Side-chain changes in a nanobody directed at MJ0365

A tyrosine, the second of an adjacent pair, stood out on a helix of MJ0365, an uncharacterized protein from Methanocaldococcus jannaschii. That helix, with a neighbouring strand and loop, formed the target site for a series of mutants of a 121-residue nanobody. All structures and outcomes were computed rather than measured, with binding judged from the interfaces of predicted complexes.

Target sequence: MAKAIIDIETTGLNPMEHRIVAIGVKLGDRDIILMDESEYYLLVNFWDTVEKEGIEKIIGFNIDFDWQFLKLRSLYHRLKIKHFRKYQGRVDLRQILNGSGGQYRKGTKLVDYCRFLGIDVPEDDANGSEIPELWEKFEEEGDEEAKRKICEHLKRDLERTWELYKILVDCGLIEE

Starting binder sequence: DVQLVESGGGLVQPGGSLRLSCAASGFTSDDYQVGWFRQAPGKEREFIGAIFLSTNRTYYEVSEKGRFTISRDNSKNTLYLQMNSLRPEDTAVYYCAARVRGRSYKDWKYWGQGTLVTVSS

Predicted structure:
């Protein structure tokens, strides 16, 4: 049974109004970064990846955000999907760390938990709020450096989420 | 190197059927997609559909009406485009193309030479 760390980049917060521009998939030590100007082909590649790698469980920090986007954008494109059911198919590290029923709390982001637990977060780290501007530069101007920066940001967040996941497993907060 | 050779084109009456073949070789992994395109005279090349070599999952251009079916014979490394209910507007040169997984949909690196399909009374 394969499990994957998933992280996405979007043009906004509402999947009915915005689209996915990048998807990161971490399978242990291997990263698969999917980016495409066409959301349709991006999602086609993602669902092929899920099937090829036999992914049965997705893991993330606030994974329900990612899942809602993946689900609703795939429905919009009439794509066949794999249903990652809550608890059986999705592991939300934010929910585990913030407690059941909790809403996202001020100041408690993935990087906050990383710093608390000694996971590397370099001072020159780009923040996620820059992604929409970088994507616009790539789309409108063909700025390949902007595309590369998005890719690197996504890879770093996948690694942070993977390191956090491993600690939670080692400490017994997640059962494998 | 990846090489693609189309065959099976020809003259077909409206309402008829035709199956195109793409003999494919030189793949270094199963990390490729192979797709079909067509180009009518004076028009831009348009995507029809593709198949993933890793899973045999197929997908088609959104406007595709279900008249065309992509399939693969793994033992022969041959891909097919089955075209049914052909119309004169399907007249075009049909191309087989390949790309590495995860690239932009515009980034098809390998192309065959094409096979002409003419749909005419």
């Amino acid at each position: 049974m394969a499990k994957a760390i998933i992280d996405i980049e979007t043009t906004g917060l509402n999947p009915m109004e915005h689209r996915i521009v990048a998807i990161g998939v971490k399978l242990g030590d291997r990263d698969i970064i999917l980016m495409d100007e066409s959301e349709y082909y991006l999602l086609v590649n993602f669902w092929d990846t899920v099937e090829k790698e036999g992914i049965e469980k997705i893991i993330g920090f606030n994974i329900d955000f990612d899942w809602q986007f993946l689900k609703l954008r795939s429905l919009y494109h009439r794509l066949k999907i794999k249903h990652f059911r809550k608890y059986q198919g999705r592991v939300d590290l934010r929910q585990i760390l913030n407690g059941s029923g909790g809403q996202y709390r001020k100041g408690t982001k993935l990087v906050d938990y990383c710093r608390f637990l000694g996971i590397d977060v370099p001072e020159d780290d780009a923040n996620g709020s820059e992604i929409p501007e970088l994507w616009e530069k790539f789309e409108e101007e063909g700025d390949e450096e902007a595309k590369r920066k998005i890719c690197e940001h996504l890879k770093r967040d996948l690694e942070r989420t993977w390191e956090l996941y491993k600690i939670l497993v080692d400490c017994g907060l997640i059962e494998e | 190197d990846v090489q693609l050779v189309e065959s099976g084109g020809g003259l077909v009456q409206p309402g008829g059927s035709l199956r195109l073949s793409c003999a494919a070789s030189g793949f270094t992994s199963d990390d490729y997609q192979v797709g079909w395109f067509r180009q009518a005279p004076g028009k831009e090349r348009e995507f029809i559909g593709a198949i993933f070599l890793s899973t045999n999952r197929t997908y088609y251009e959104v406007s595709e009406k279900g008249r065309f079916t992509i399939s693969r014979d793994n033992s022969k490394n041959t891909l097919y485009l089955q075209m049914n209910s052909l119309r004169p507007e399907d007249t075009a040169v049909y191309y087989c193309a390949a790309r590495v997984r995860g690239r932009s949909y515009k980034d098809w690196k390998y192309w065959g030479q094409g096979t002409l399909v003419t749909v005419s009374s």

Residues were numbered sequentially along each chain, not by an antibody convention, and CDR1, CDR2 and CDR3 denote the binder's variable loops. Each mutant was made from, and compared with, the best design so far, called the parent. The first parent was the starting binder, which could not be placed reliably on the target.

1. Due to the change of binder arginine 101 to phenylalanine in CDR3, the predicted interaction was probably undermined. An aromatic ring replaced a positive charge, but neither design had a dependable position on the target, so contacts could not explain the result. The parent was kept.

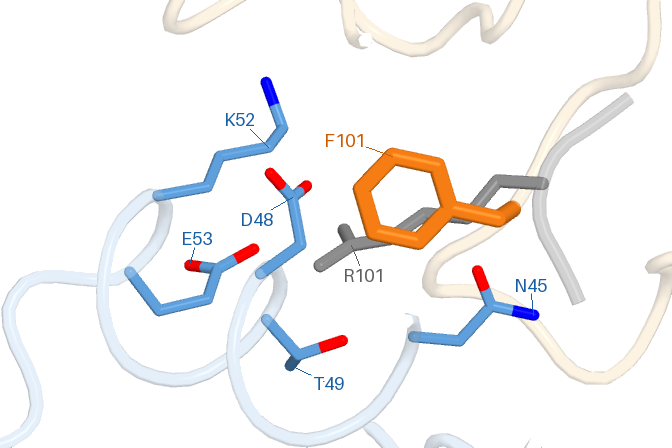
Arginine 101 (gray) to phenylalanine (orange), with target Asn45, Asp48, Thr49, Lys52 and Glu53 in blue. Throughout, dashed lines are the polar contacts of just the one model drawn; the text counts only contacts that most of the models share.

2. For the mutant combining arginine 57 to isoleucine in CDR2 with arginine 101 to lysine and glycine 102 to serine in CDR3, predicted affinity probably fell relative to the parent. The complex remained uncertain, and no single change could be blamed. None was carried forward.

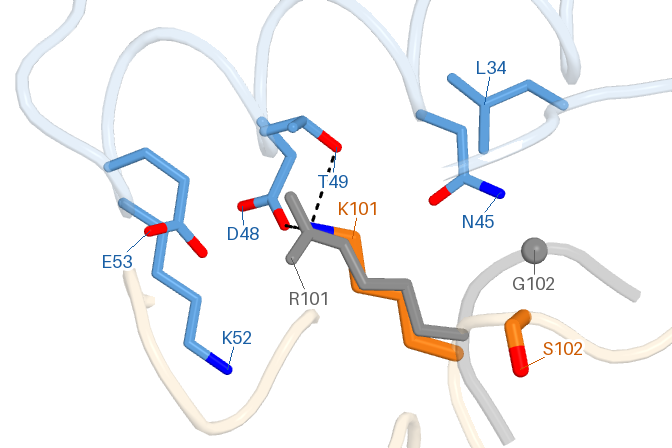
Arginine 101 to lysine and glycine 102 to serine, with target Leu34, Asn45, Asp48 and Thr49.

3. In the mutant combining arginine 57 to isoleucine, arginine 99 to lysine and arginine 101 to lysine, modelled binding was stronger than in the parent. The binder now took up a well-defined position. Its Ile57 lay against target Glu51, while its Lys101 packed against target Asp48, formed a salt bridge with it and hydrogen-bonded to Thr49. Binder Lys99, in CDR3, had no consistent partner. The credit could not be divided among the changes, and all three passed into the new parent.

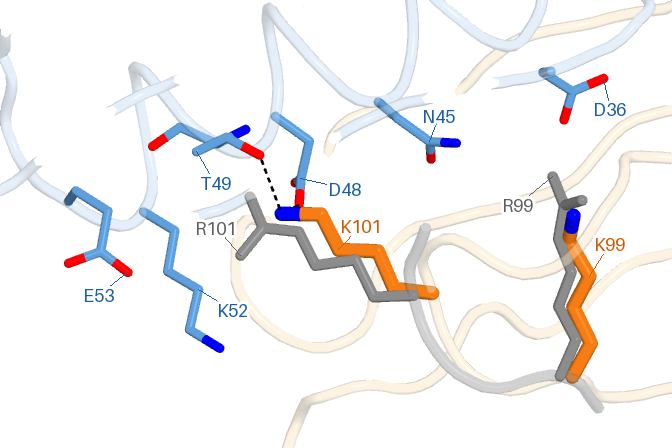
Arginines 99 and 101 to lysine, with target Asp36, Asn45, Asp48 and Thr49.

4. Due to the change of tyrosine 59 to leucine in CDR2, the computed interaction was severely undermined. Binder Tyr59 had rested against Tyr40, Tyr41 and Val44 of the target helix, and with leucine the binder lost its reliable placement. This patch apparently needed more than hydrophobicity, perhaps the reach and flat face of a ring. Tyrosine was retained.

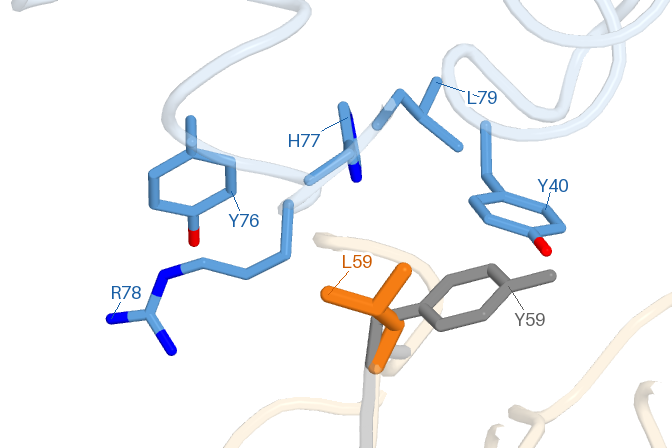
Tyrosine 59 to leucine, with the parent overlaid on the mutant's pose and target Tyr40, Tyr76, His77, Arg78 and Leu79 drawn.

5. For the glycine 102 to tyrosine mutant, predicted affinity rose sharply. Binder Gly102 had only grazed target Met35 and Asn45, whereas the tyrosine packed against Ile32 and Leu34 on the target strand. The adjacent binder Lys101 also gained packing and a backbone hydrogen bond with target Asn45. The ring probably covered hydrophobic surface that glycine, lacking a side chain, had left open. This mutant became the parent.

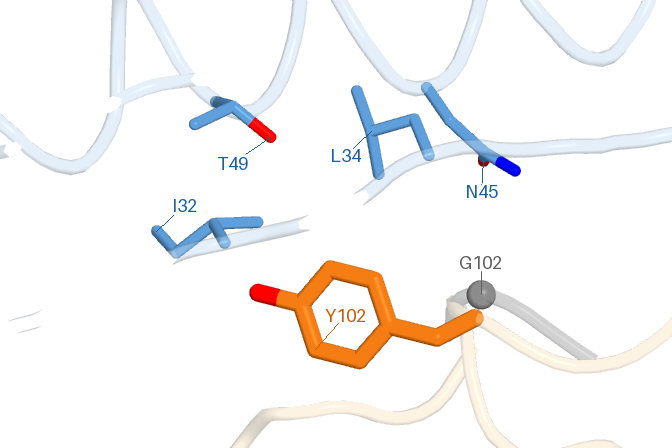
Glycine 102 to tyrosine, with target Ile32, Leu34, Asn45 and Thr49.

6. In the serine 104 to glycine mutant, modelled binding was weaker than in the parent. This CDR3 serine had hydrogen-bonded to Glu37 in the target loop, while glycine merely brushed Asp36. Binder Lys101 lost its contacts with target Asn45 and Thr49 and approached the like charge of Lys52, although binder Tyr102 gained a hydrogen bond to that threonine. The serine hydroxyl may thus have helped to position CDR3, and it was kept.

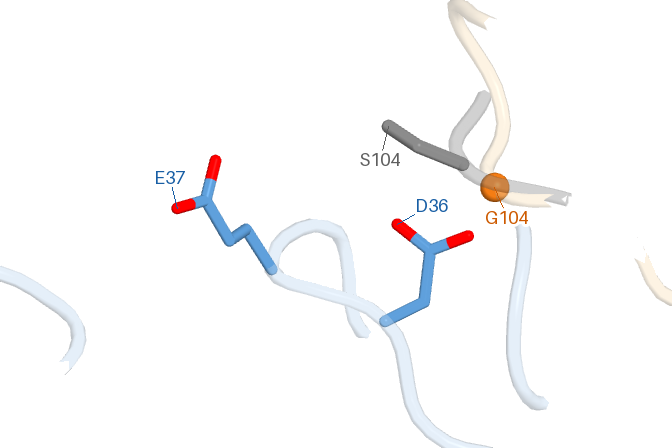
Serine 104 to glycine, with target Asp36 and Glu37.

7. Due to the combined changes of serine 54 to tryptophan, lysine 101 to glutamate and lysine 106 to isoleucine, the predicted interaction was greatly undermined. No trustworthy placement remained. In the parent, Ser54 of CDR2 had packed against target Lys52, and Lys106 of CDR3 had made no lasting contact. Glutamate at binder position 101 could have turned the salt bridge with target Asp48 into a repulsion, and tryptophan could have crowded the helix, but neither effect was isolated. The parent stood.

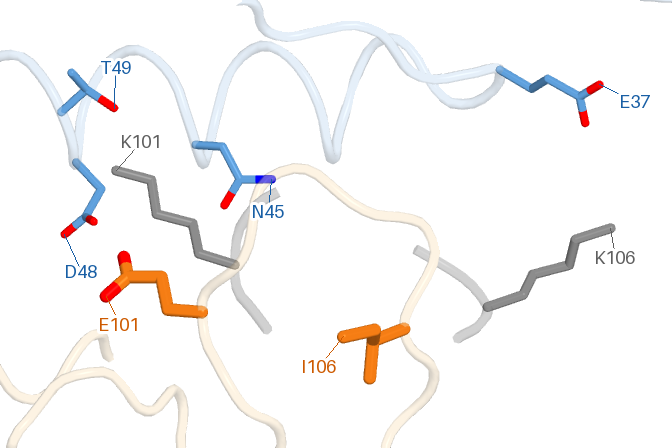
Lysine 101 to glutamate and lysine 106 to isoleucine, with target Glu37, Asn45, Asp48 and Thr49.

8. For the tyrosine 102 to phenylalanine mutant, computed affinity stayed about level. Phenylalanine covered target Ile32 and Leu34 as tyrosine had, though binder Lys101 no longer packed against target Asn45. The ring therefore seemed to supply the benefit, with little help from the hydroxyl. The parent kept Tyr102.

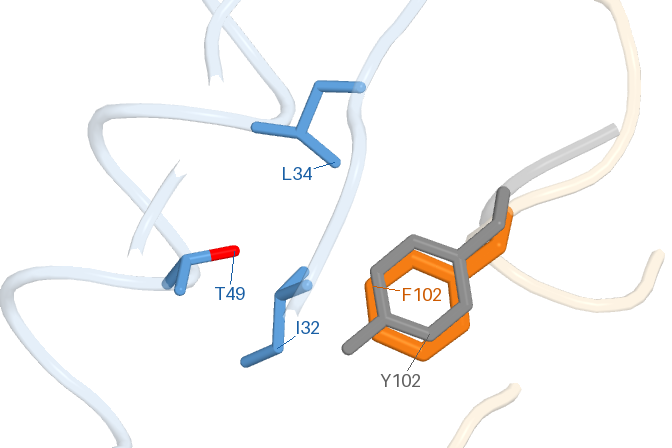
Tyrosine 102 to phenylalanine, with target Ile32, Leu34 and Thr49.

9. In the phenylalanine 52 to arginine mutant, predicted binding was far weaker than in the parent. Phe52 of CDR2 had lain across target Val44, Asn45 and Asp48, and with arginine the complex became ill-defined. Although arginine might have paired with the aspartate, a flexible, charged chain appeared to be a poor substitute for a ring seated on the helix. The change was dropped.

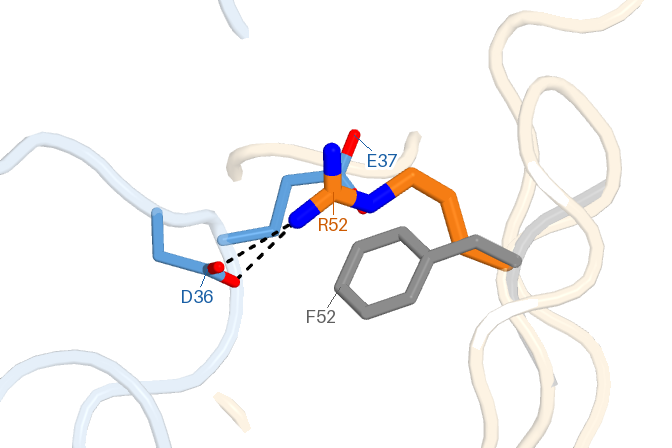
Phenylalanine 52 to arginine, with the parent overlaid on the mutant's pose and target Asp36 and Glu37 drawn.

10. Due to the change of serine 104 to lysine, the modelled interaction was undermined. The hydrogen bond to target Glu37 gave way to glancing contacts with Asp36, Phe138 and Lys147. Binder Ile57 gained packing against target Asp48, but binder Phe52 and Tyr105 lost theirs against target Asn45 and Asp36, respectively, and the backbone of binder Lys101 no longer bonded to that asparagine. As with glycine, the result suggested that a short hydrogen-bond donor suited this acidic loop. Serine stayed.

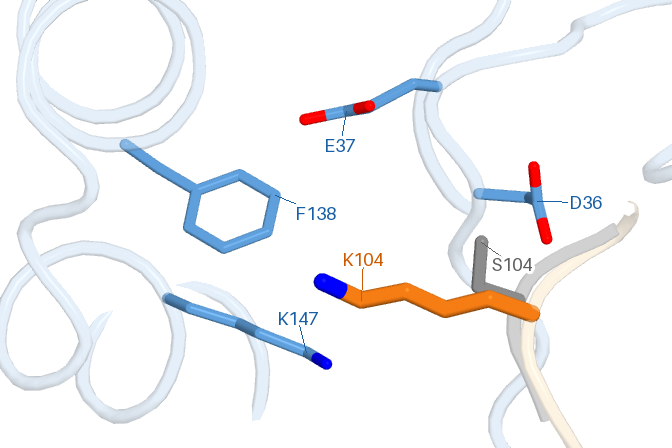
Serine 104 to lysine, with target Asp36, Glu37, Phe138 and Lys147.

11. For the isoleucine 57 to arginine mutant, which restored the starting residue, predicted affinity fell. Isoleucine had simply packed against target Glu51. Arginine formed a salt bridge with that residue, lay against target Trp47 and Asp48, and hydrogen-bonded to the backbone of Lys80. Meanwhile, binder Lys101 lost its packing with target Asn45 and its hydrogen bond to Thr49. Those losses, or the cost of desolvating and immobilizing arginine, may have outweighed the new contacts. Isoleucine was retained.

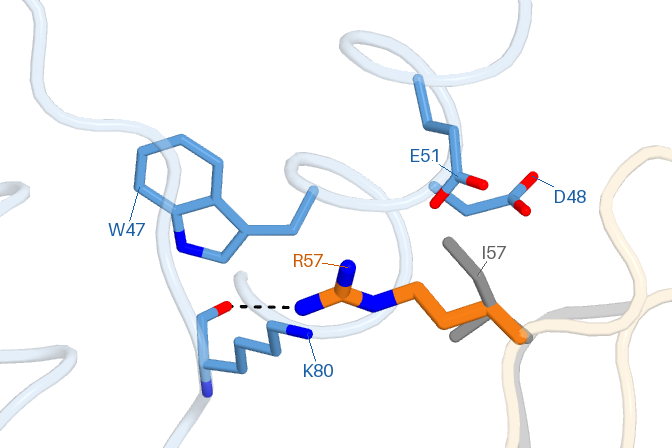
Isoleucine 57 to arginine, with target Trp47, Asp48, Glu51 and Lys80.

12. In the mutant combining glutamine 33 to asparagine, phenylalanine 52 to arginine and serine 104 to leucine, computed binding was much weaker than in the parent. Gln33 of CDR1 had hydrogen-bonded to target Asn45, while binder Phe52 and Ser104 had engaged the target helix and loop. The mutant could not be positioned with confidence. Arginine 52 had been enough to cause this alone, so the effects of the other changes remained unknown. None was kept.

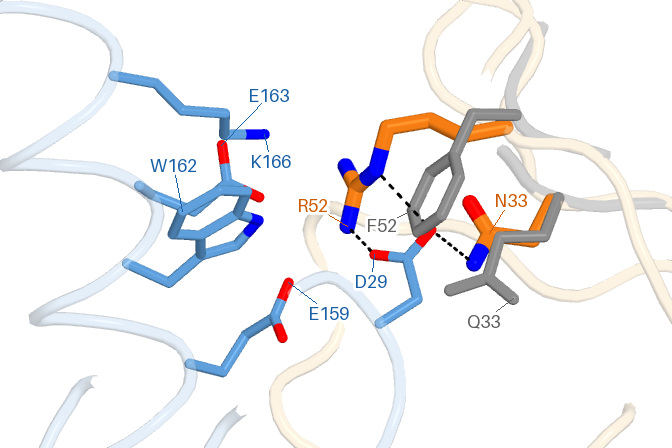
Phenylalanine 52 to arginine and glutamine 33 to asparagine, with the parent overlaid on the mutant's pose and target Asp29, Glu159, Trp162, Glu163 and Lys166 drawn.

13. Due to the change of glutamine 33 to valine, the predicted interaction was greatly reinforced. Valine gave up the hydrogen bond to target Asn45 and only skimmed Tyr41, so its own contacts did not explain the gain. Elsewhere, binder Phe52 gained packing against target Tyr41, and target Asp48 gained packing from binder Ile57 while losing it from Lys101. The compact valine may have let CDR2 settle more closely on the helix. This mutant became the parent.

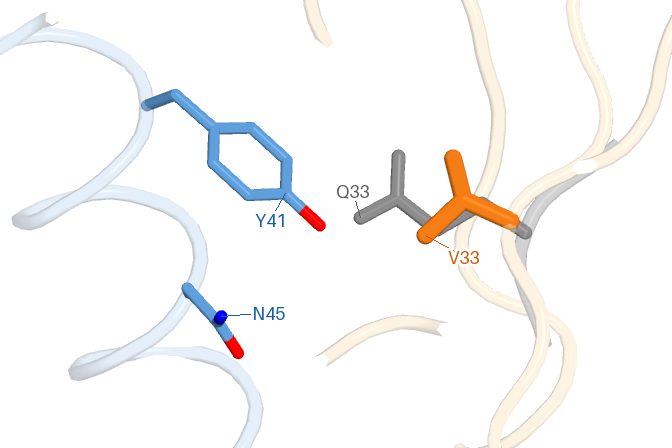
Glutamine 33 to valine, with target Tyr41 and Asn45.

14. For the aspartate 31 to tyrosine mutant, expected affinity stayed roughly level. A salt bridge from this CDR1 position to target Lys52 was replaced by a faint contact. Binder Val62 gained packing against target Tyr40, and binder Lys101 added hydrogen bonds to target Asn45, possibly offsetting the loss. The parent was unchanged.

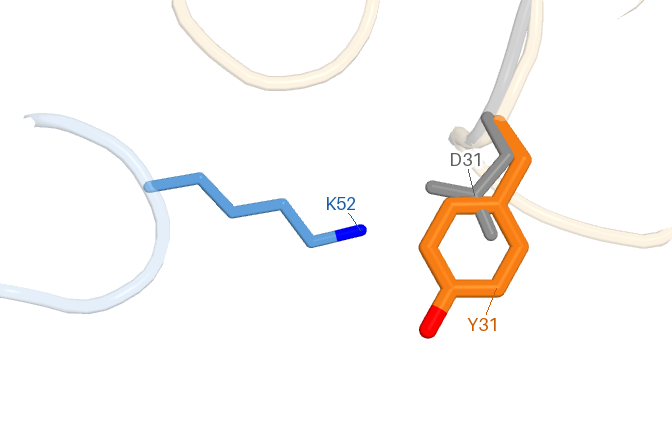
Aspartate 31 to tyrosine, with target Lys52.

15. In the aspartate 30 to tyrosine mutant, modelled binding was about as strong as in the parent. Asp30 of CDR1 had also formed a salt bridge with target Lys52, whereas tyrosine found no stable partner. Either aspartate seemed dispensable while the other remained. The change was not carried forward.

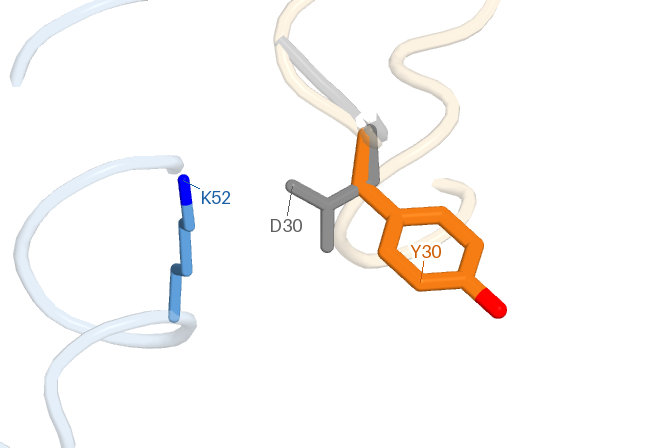
Aspartate 30 to tyrosine, with target Lys52.

The best design overall was mutant 13: DVQLVESGGGLVQPGGSLRLSCAASGFTSDDYVVGWFRQAPGKEREFIGAIFLSTNITYYEVSEKGRFTISRDNSKNTLYLQMNSLRPEDTAVYYCAAKVKYRSYKDWKYWGQGTLVTVSS

It differed from the start by Val33, Ile57, Lys99, Lys101 and Tyr102, and was predicted to bind far better, through a confidently modelled interface.

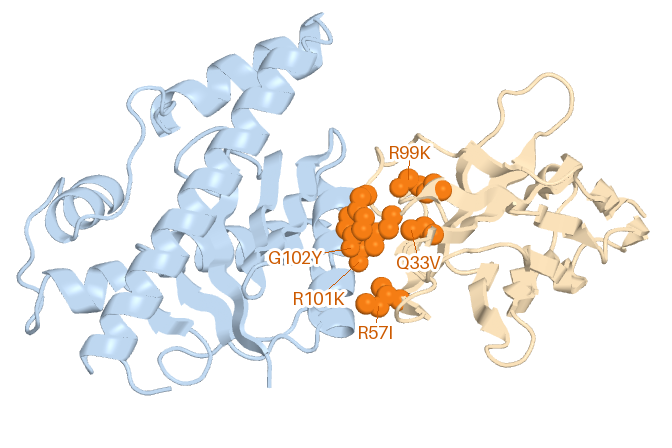
The whole final complex, with the target pale blue, the binder pale orange and side chains that differ from the start as orange spheres.

The predictions favored a binder that laid aromatic rings on this target: Phe52 and Tyr59 on the helix around target Tyr41 and Val44, and tyrosine or phenylalanine at binder position 102 over target Ile32 and Leu34. They also preferred compact, nonpolar Val33 and Ile57 in the binder, and the small hydroxyl side chain of Ser104 facing target Glu37. Binder Lys101 and the hydroxyl-bearing Ser54 and Thr55 complemented target Asp48, and binder Tyr105 rested on target Asp36, Ser38 and Tyr41, although these contributions were never isolated. The models disfavored replacing the rings at binder positions 52 and 59, placing arginine at 57, and using glycine or lysine at 104. Despite the site's acidity, they favored close packing over added positive charge.